Biochemist: A lone tryptophan sits among the aromatic and charged residues of this site on isoform 2 of tricin synthase 2, from seed plants. The binder is an 80-residue helical miniprotein.

Target: MMLCCVTFLLDSISGFMSSPPEEGQLLSLLLNLTGAKNTIEVGVFTGCSVLATALAIPDDGKVVAIDVSREYFDLGLPVIKKAGVAHKVDFREGAAMPILDNLLANEENEGKFDFAFVDADKGNYGEYHERLLRLVRAGGVLAYDNTLWGGSVALEDDSVLEEFDQDIRRSIVAFNAKIAGDPRVEAVQLPVSDGITLCRRLV

Starting binder: SKGENMLQVTRIAMKVANGEPLTREIREEIRRHLRRAIKEYPDKKRFRRLARAIINNPDDSDAELERKLYAVVGRYKEMR

The two are predicted to dock like this:
């Protein structure tokens, strides 16, 4: 009876907060395969990916969750609490760049993290990458969401897009080129959801 | 009102995800907030189109409305 109630609650959460099932299943599998315990997320919104991460990591694991909006996070927090995993979540309200710099100011945080997930402002992915490479251990994984972005990255000419979409596309194209040339990682871009780039830190 | 209307749309959507019924009143609250949100983003053509797809279709099934809510909220996440 209690198990049925918990299963129903999780189905309700998945039915509204989920990305396509393939993306959620991929993230859960990657977290388990890497044995991830200490994780960081840049871009949280209502906490859908944070919930999925918190469910996948061990009971003594932590996800450092960074977003400018506590208001949006607070909408999802009751769901995270009902799932019994709120104790794993360390929400940090603010712009990601200063928060990442503050983490790096403490030498104990260098190489502390097993896994990073980024679903935030595309224009800063390159700068987030530089900081996350120091925070994530050698052999750890960095995952960047939305790197195919509706297939727009394959366009030779983006004049068919609205100006806002042109700026986002150009940022993603620049980031994809940066990752492709980065000898510090091995990388693959998966055609799951709107594109997920996986990087494994080598050194 | 910097995204306050989209916050209310998302708040209502979270209530539905937690098992609250998708009543006629809730549907109209969503549409009211989306009408206001459109005014906040006059130059965001794709966002406005996604919002109007909800506003102009009061007879959508629960599944159709949920899918459209994912789309408009997802677009808003990109814009903030």
């Amino acid at each position: 009876m209690m198990l049925c109630c918990v299963t129903f609650l999780l189905d309700s959460i998945s039915g509204f907060m989920s990305s396509p099932p393939e993306e959620g299943q991929l993230l859960s599998l990657l977290l388990n395969l890497t044995g991830a315990k200490n994780t960081i997320e840049v871009g949280v919104f209502t906490g859908c990916s944070v919930l999925a991460t918190a469910l996948a990591i061990p009971d003594d694991g932590k996800v450092v969750a960074i977003d400018v909006s506590r208001e949006y996070f607070d909408l999802g927090l009751p769901v995270i609490k009902k799932a019994g995993v709120a104790h794993k979540v360390d929400f940090r309200e603010g712009a990601a760049m200063p928060i990442l710099d503050n983490l790096l100011a403490n030498e104990e945080n260098e190489g502390k993290f097993d896994f990073a997930f980024v679903d935030a402002d595309k224009g800063n992915y390159g700068e987030y990458h530089e900081r996350l490479l120091r925070l994530v251990r050698a052999g750890g994984v960095l995952a960047y969401d939305n790197t195919l972005w509706g297939g727009s990255v394959a366009l030779e000419d983006d004049s068919v897009l609205e100006e806002f979409d042109q700026d986002i596309r150009r940022s993603i194209v620049a980031f994809n080129a940066k990752i492709a040339g980065d000898p510090r990682v091995e990388a693959v871009q998966l055609p799951v959801s709107d594109g997920i780039t996986l990087c494994r830190r080598l050194v | 009102s910097k995204g306050e209307n989209m916050l209310q749309v998302t708040r209502i959507a979270m209530k539905v995800a937690n098992g609250e019924p998708l009543t006629r009143e809730i549907r109209e609250e969503i549409r009211r907030h989306l009408r206001r949100a459109i005014k906040e983003y006059p130059d965001k053509k794709r966002f406005r189109r996604l919002a109007r797809a909800i506003i102009n279709n009061p007879d959508d099934s629960d599944a159709e409305l949920e899918r459209k809510l994912y789309a408009v909220v997802g677009r808003y996440k990109e814009m903030r």

How should I read the results?

Structural biologist: Every structure and every effect on binding is computed, not measured. In the starting model, binder helix 1 lies against target Tyr72 and Leu75, while helix 4 meets target Phe45, Trp149 and Phe164. Each mutant is made from the running best and compared with it.

Biochemist: What does L7F+E78Q do to the binder?

Structural biologist: It is predicted to strengthen binding greatly and becomes the running best. Binder Phe7, in helix 1, keeps leucine's contacts with target Glu71, Tyr72 and Leu75, including a backbone hydrogen bond to Tyr72. In helix 4, Gln78 still rests against target Trp149 but lacks glutamate's hydrogen bond to it. The binder shifts, bringing its Met14 against target Thr46. A broader ring or the removal of a charge could help, but the pair doesn't separate them.

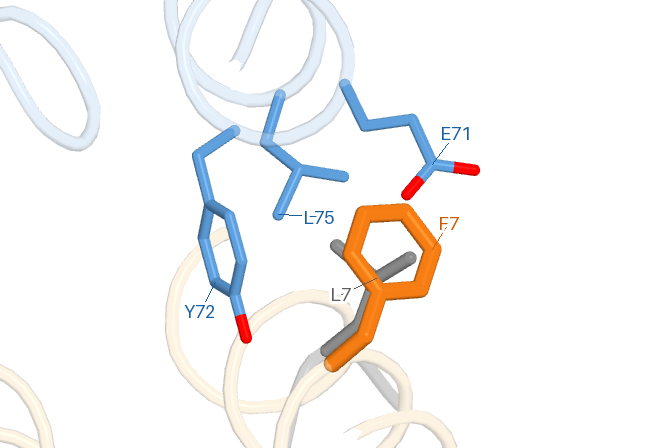
L7F beside target Glu71, Tyr72 and Leu75, with the old side chain gray, the new one orange and target residues blue. Only one of the repeated predictions is pictured each time, with dashes for its possible hydrogen bonds; the text follows the consensus of the predictions, so the two can differ.

Biochemist: And G74D+R75K, in helix 4?

Structural biologist: That is expected to reduce affinity sharply. Binder Arg75 forms salt bridges with target Glu162 and Asp165 and lies against Phe164; lysine keeps only the Asp165 bridge. Binder Gly74 grazes target Phe16, whereas aspartate finds no lasting partner. The binder also moves, and its Met14 leaves target Thr46. Either mutation could be responsible.

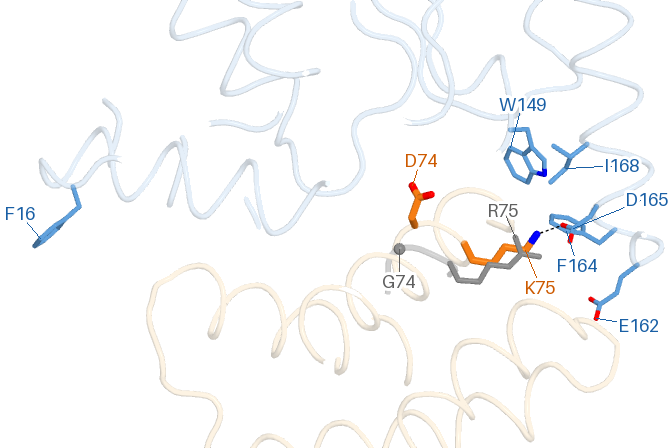
G74D and R75K with target Phe16, Glu162, Phe164 and Asp165.

Biochemist: How does F7R+G74F fare?

Structural biologist: It comes out behind in the prediction. Binder Arg7 gains a salt bridge to target Glu71 but loses the Leu75 packing and the backbone hydrogen bond to Tyr72. Binder Phe74 only brushes target Asn146 in the shifted complex. An ion pair may be poor compensation for hydrophobic packing, though the bulk at position 74 could also cost something.

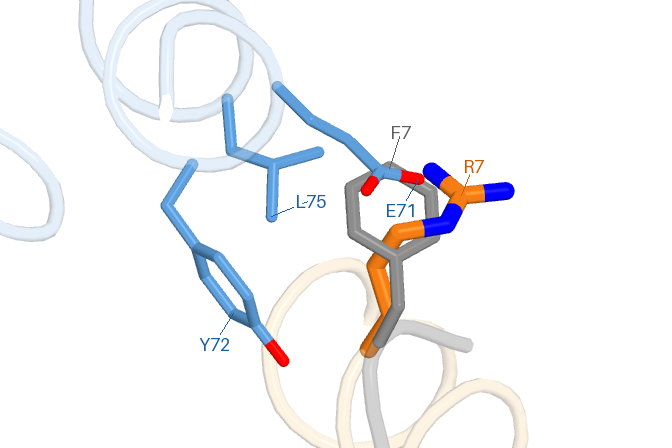
F7R with target Glu71, Tyr72 and Leu75.

Biochemist: What about F7I+M14Q, both in helix 1?

Structural biologist: The pair is predicted to be very damaging. Binder Ile7 holds on to target Glu71 and Tyr72 but no longer packs against Leu75. Where binder Met14 sits against target Thr46 and Leu75, the polar glutamine merely skims them, and the binder shifts. Both mutations loosen contact with target Leu75, which suggests that it needs nonpolar cover.

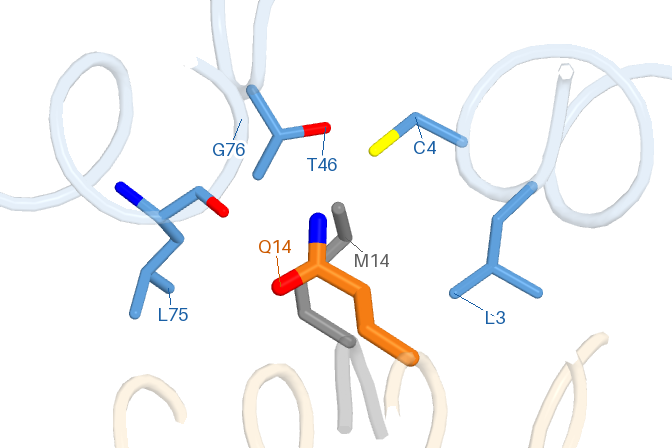
M14Q with target Thr46, Leu75 and Gly76.

Biochemist: What happens with L69A?

Structural biologist: It is expected to hurt badly. Binder Leu69, in helix 4, has no stable contact with the target, yet with alanine the binder cannot be placed reliably. Contacts don't explain this; perhaps the leucine supports the binder's own fold.

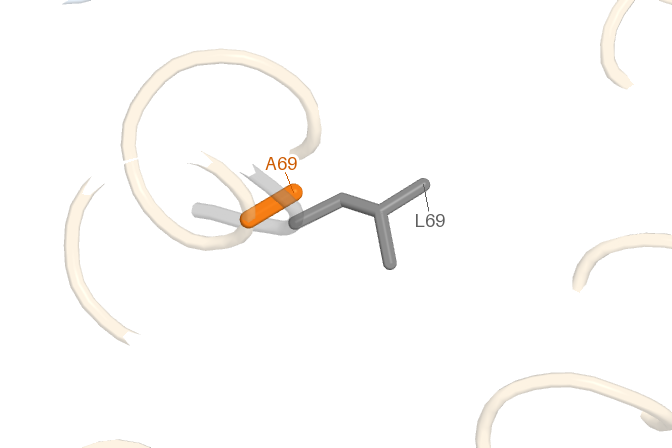
L69A, with the mutant overlaid on the earlier design's pose.

Biochemist: And R46F, in helix 3?

Structural biologist: This is predicted to weaken binding severely. Binder Arg46 only lightly touches target Glu162, and the phenylalanine mutant has no dependable docking arrangement. A large hydrophobic ring may be ill suited to this acidic edge of the site.

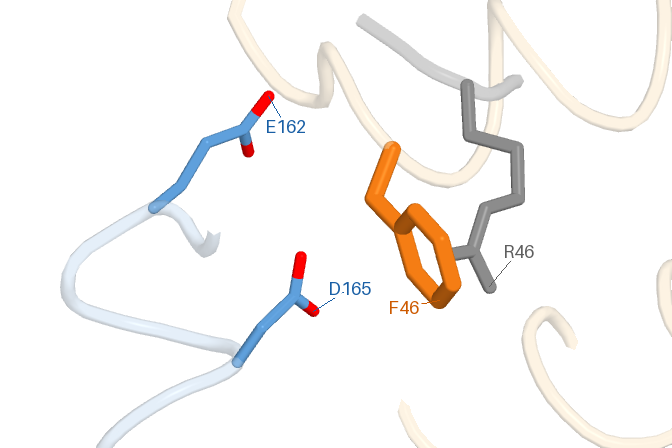
R46F with target Glu162 and Asp165.

Biochemist: Back in helix 4, what does L69P do?

Structural biologist: It falls far behind in the prediction. Unlike the leucine, binder Pro69 contacts target Phe8, but in a different binding orientation. Proline tends to disrupt helices, so this and the alanine result both fit a structural role for binder Leu69.

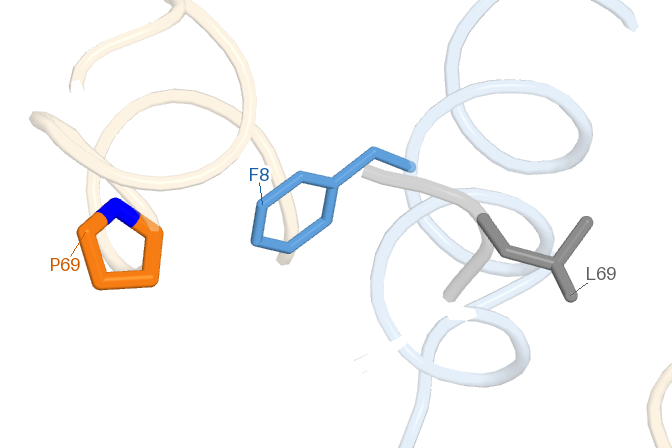
L69P with target Phe8, the old binder overlaid on the new pose.

Biochemist: How about A17S+R75A?

Structural biologist: It is predicted to be tolerated, with no real change, so the running best stays. In helix 1, Ser17 loses alanine's faint contacts with target Cys4 and Phe8. Binder Ala75 gives up the salt bridges to target Glu162 and Asp165 and the contact with Phe164. Unless the serine compensates, those interactions are dispensable, which cautions against blaming their loss for the G74D+R75K result.

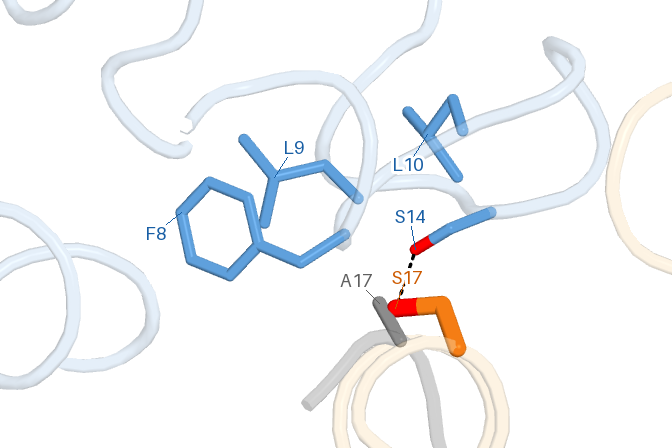
A17S with target Phe8, Leu9, Leu10 and Ser14.

Biochemist: What comes of M6R+K77I?

Structural biologist: It is expected to reduce affinity greatly. In helix 1, Arg6 turns methionine's glancing contact with target Tyr72 into a hydrogen bond. In helix 4, Lys77 lies against target Ser18 and Phe45 and pairs with Asp119; isoleucine keeps only Phe45, and the binder shifts. Lysine's nonpolar stem and charged tip seem to suit a ring beside an acid, although its loss isn't tested alone.

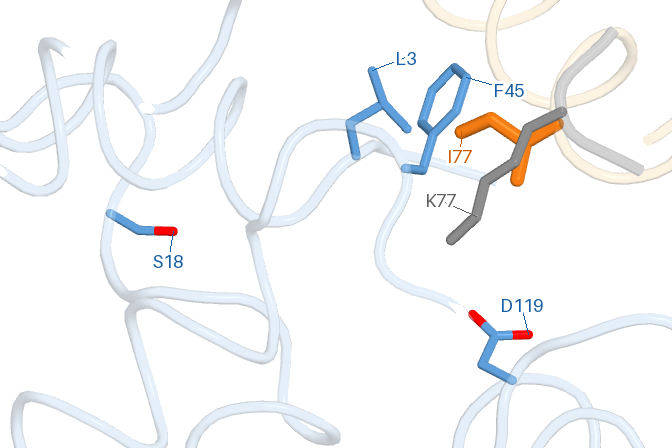
K77I with target Ser18, Phe45 and Asp119.

Biochemist: And the charge reversal R46E?

Structural biologist: It comes out about level in the prediction and isn't kept. Binder Glu46 makes a backbone hydrogen bond to target Glu162, which arginine only grazes, and a shift lets binder Gln78 hydrogen-bond to target Lys122. Considering R46F too, position 46 seems to need polarity more than a particular charge.

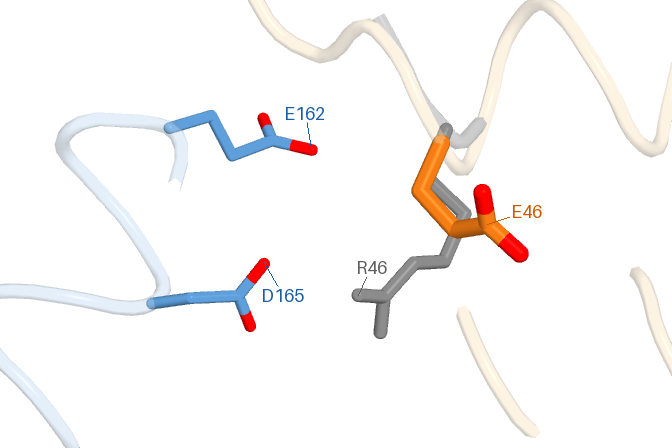
R46E with target Glu162 and Asp165.

Biochemist: What does D43G+N56D+Q78R give?

Structural biologist: That combination is predicted to be highly damaging. Beforehand, the binder's loop residue Asp43 brushes target Glu162, its Asn56 in helix 3 has no lasting target contact, and its Gln78 rests on target Trp149. The mutant has no trustworthy placement, so its contacts can't be read. Arginine might fit poorly beside the tryptophan, or glycine might loosen the loop.

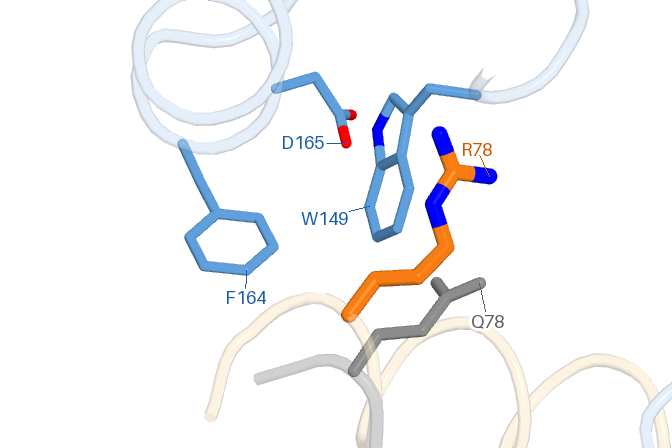
Q78R overlaid on the earlier design's pose, with target Trp149, Phe164 and Asp165.

Biochemist: How does D43E+Y76G compare?

Structural biologist: It is expected to hurt a great deal. Binder Glu43 loses a faint contact with target Glu162, and binder Gly76 loses one with target Tyr72. The binder shifts, and its Tyr70 meets target Leu3. Such small losses hardly explain the result; replacing a large ring with flexible glycine may destabilize helix 4.

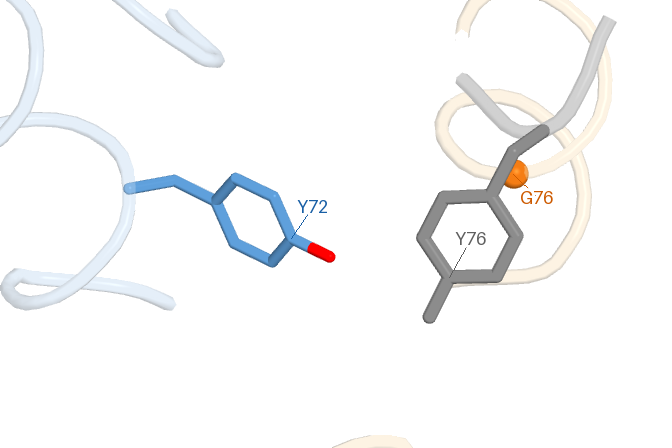
Y76G with target Tyr72.

Biochemist: What about F7L+A53D?

Structural biologist: Predicted binding is essentially unchanged, and the running best stands. Binder Leu7 makes the same contacts as phenylalanine with target Glu71, Tyr72 and Leu75. Position 53, in helix 3, has no regular target partner either way. Leucine therefore looks adequate, hinting that E78Q matters more in L7F+E78Q, though A53D clouds the comparison.

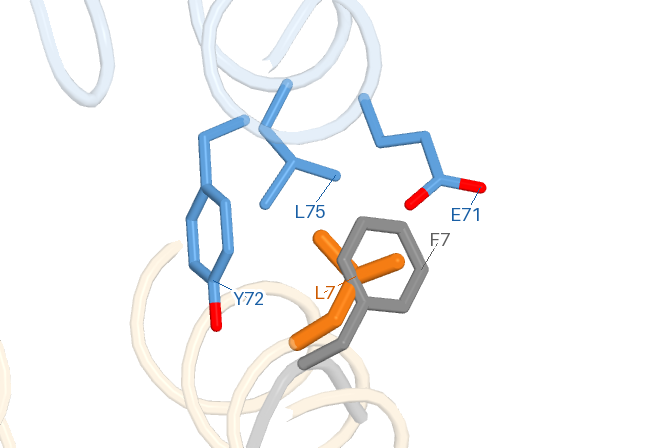
F7L with target Glu71, Tyr72 and Leu75.

Biochemist: And S61P, in a binder loop?

Structural biologist: It is predicted to be advantageous and is carried into the running best. Neither serine nor proline holds a contact with the target, so the interface offers no explanation. Proline restricts the backbone and may steady the loop leading into helix 4.

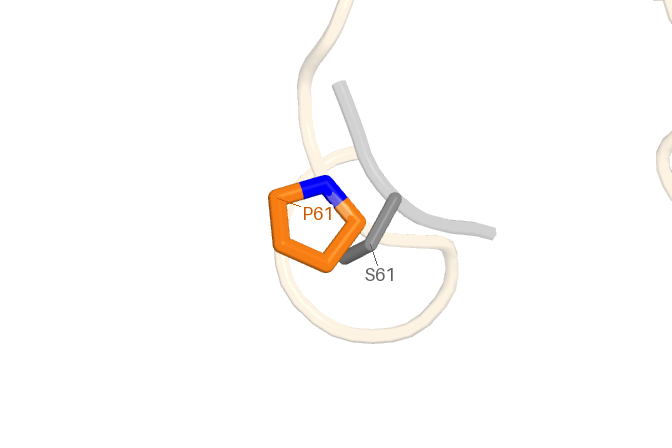
S61P in the binder, with no target residue close enough to draw.

Biochemist: What does A17K+D43S+K44R do?

Structural biologist: It is expected to leave affinity about the same and isn't adopted. Binder position 17 has no persistent target contact before or after. In the binder's loop, Ser43 skims target Glu162 as aspartate does, and Arg44 lies against target Phe164 as lysine does. Similar contacts fit the similar outcome.

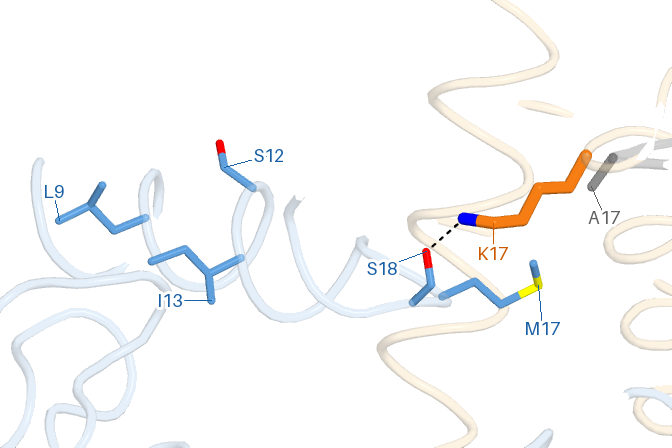
A17K with target Leu9, Ser12, Ile13, Met17 and Ser18.

Biochemist: How does M14V+N18D+A63E fare?

Structural biologist: It is expected to enhance affinity and becomes the running best. Binder Val14 preserves methionine's packing with target Thr46 and Leu75. Further along helix 1, Asn18 only grazes target Val79, whereas Asp18 packs against it and forms a salt bridge with target Lys82. Position 63, in helix 4, has no stable target contact either way. As the binder shifts, its Tyr70 meets target Phe16, and its Tyr76 packs against and hydrogen-bonds to target Tyr72. The new ion pair is a plausible contributor, but no mutation is isolated.

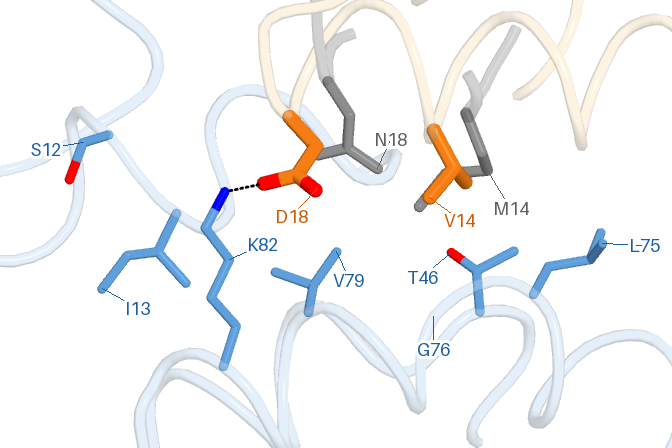
M14V and N18D with target Thr46, Leu75, Val79 and Lys82.

Biochemist: Which design is best overall?

Structural biologist: The one carrying L7F+M14V+N18D+S61P+A63E+E78Q. It comes out far ahead of the start in the prediction, with a confidently modelled interface.

Final binder: SKGENMFQVTRIAVKVADGEPLTREIREEIRRHLRRAIKEYPDKKRFRRLARAIINNPDDPDEELERKLYAVVGRYKQMR

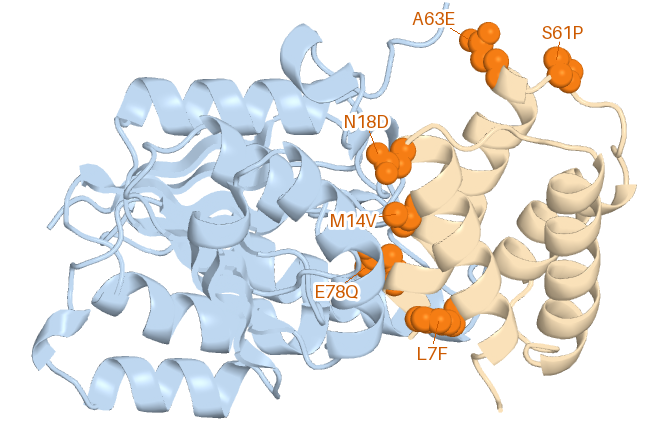
The whole final complex, with the target pale blue, the binder pale orange and side chains that differ from the start as orange spheres.

Biochemist: So what does this target want from a binder?

Structural biologist: The predictions favor a nonpolar face on helix 1 covering target Tyr72 and Leu75, with phenylalanine or leucine at binder position 7 and methionine or valine at 14. An aspartate at 18 can extend that face to target Lys82.

On helix 4, they favor Tyr76 against target Tyr72, Lys77 spanning target Phe45 and Asp119, and neutral Gln78 against target Trp149, where it also hydrogen-bonds to target Lys122 and Asn146 in the final model. Binder Val73 and Arg80 add contacts with target Phe45, and binder Met79 with target Phe164, though no mutant tests them. Binder Arg75 appears replaceable despite its salt bridges.

Elsewhere in the binder, they favor leucine at 69, proline at 61 and a polar residue at 46. They disfavor alanine or proline at 69 and phenylalanine at 46. With less certainty, because these mutations come in combinations, they also argue against uncovering target Leu75, replacing binder Gly74 with aspartate or phenylalanine, and putting glycine at 76, isoleucine at 77 or arginine at 78.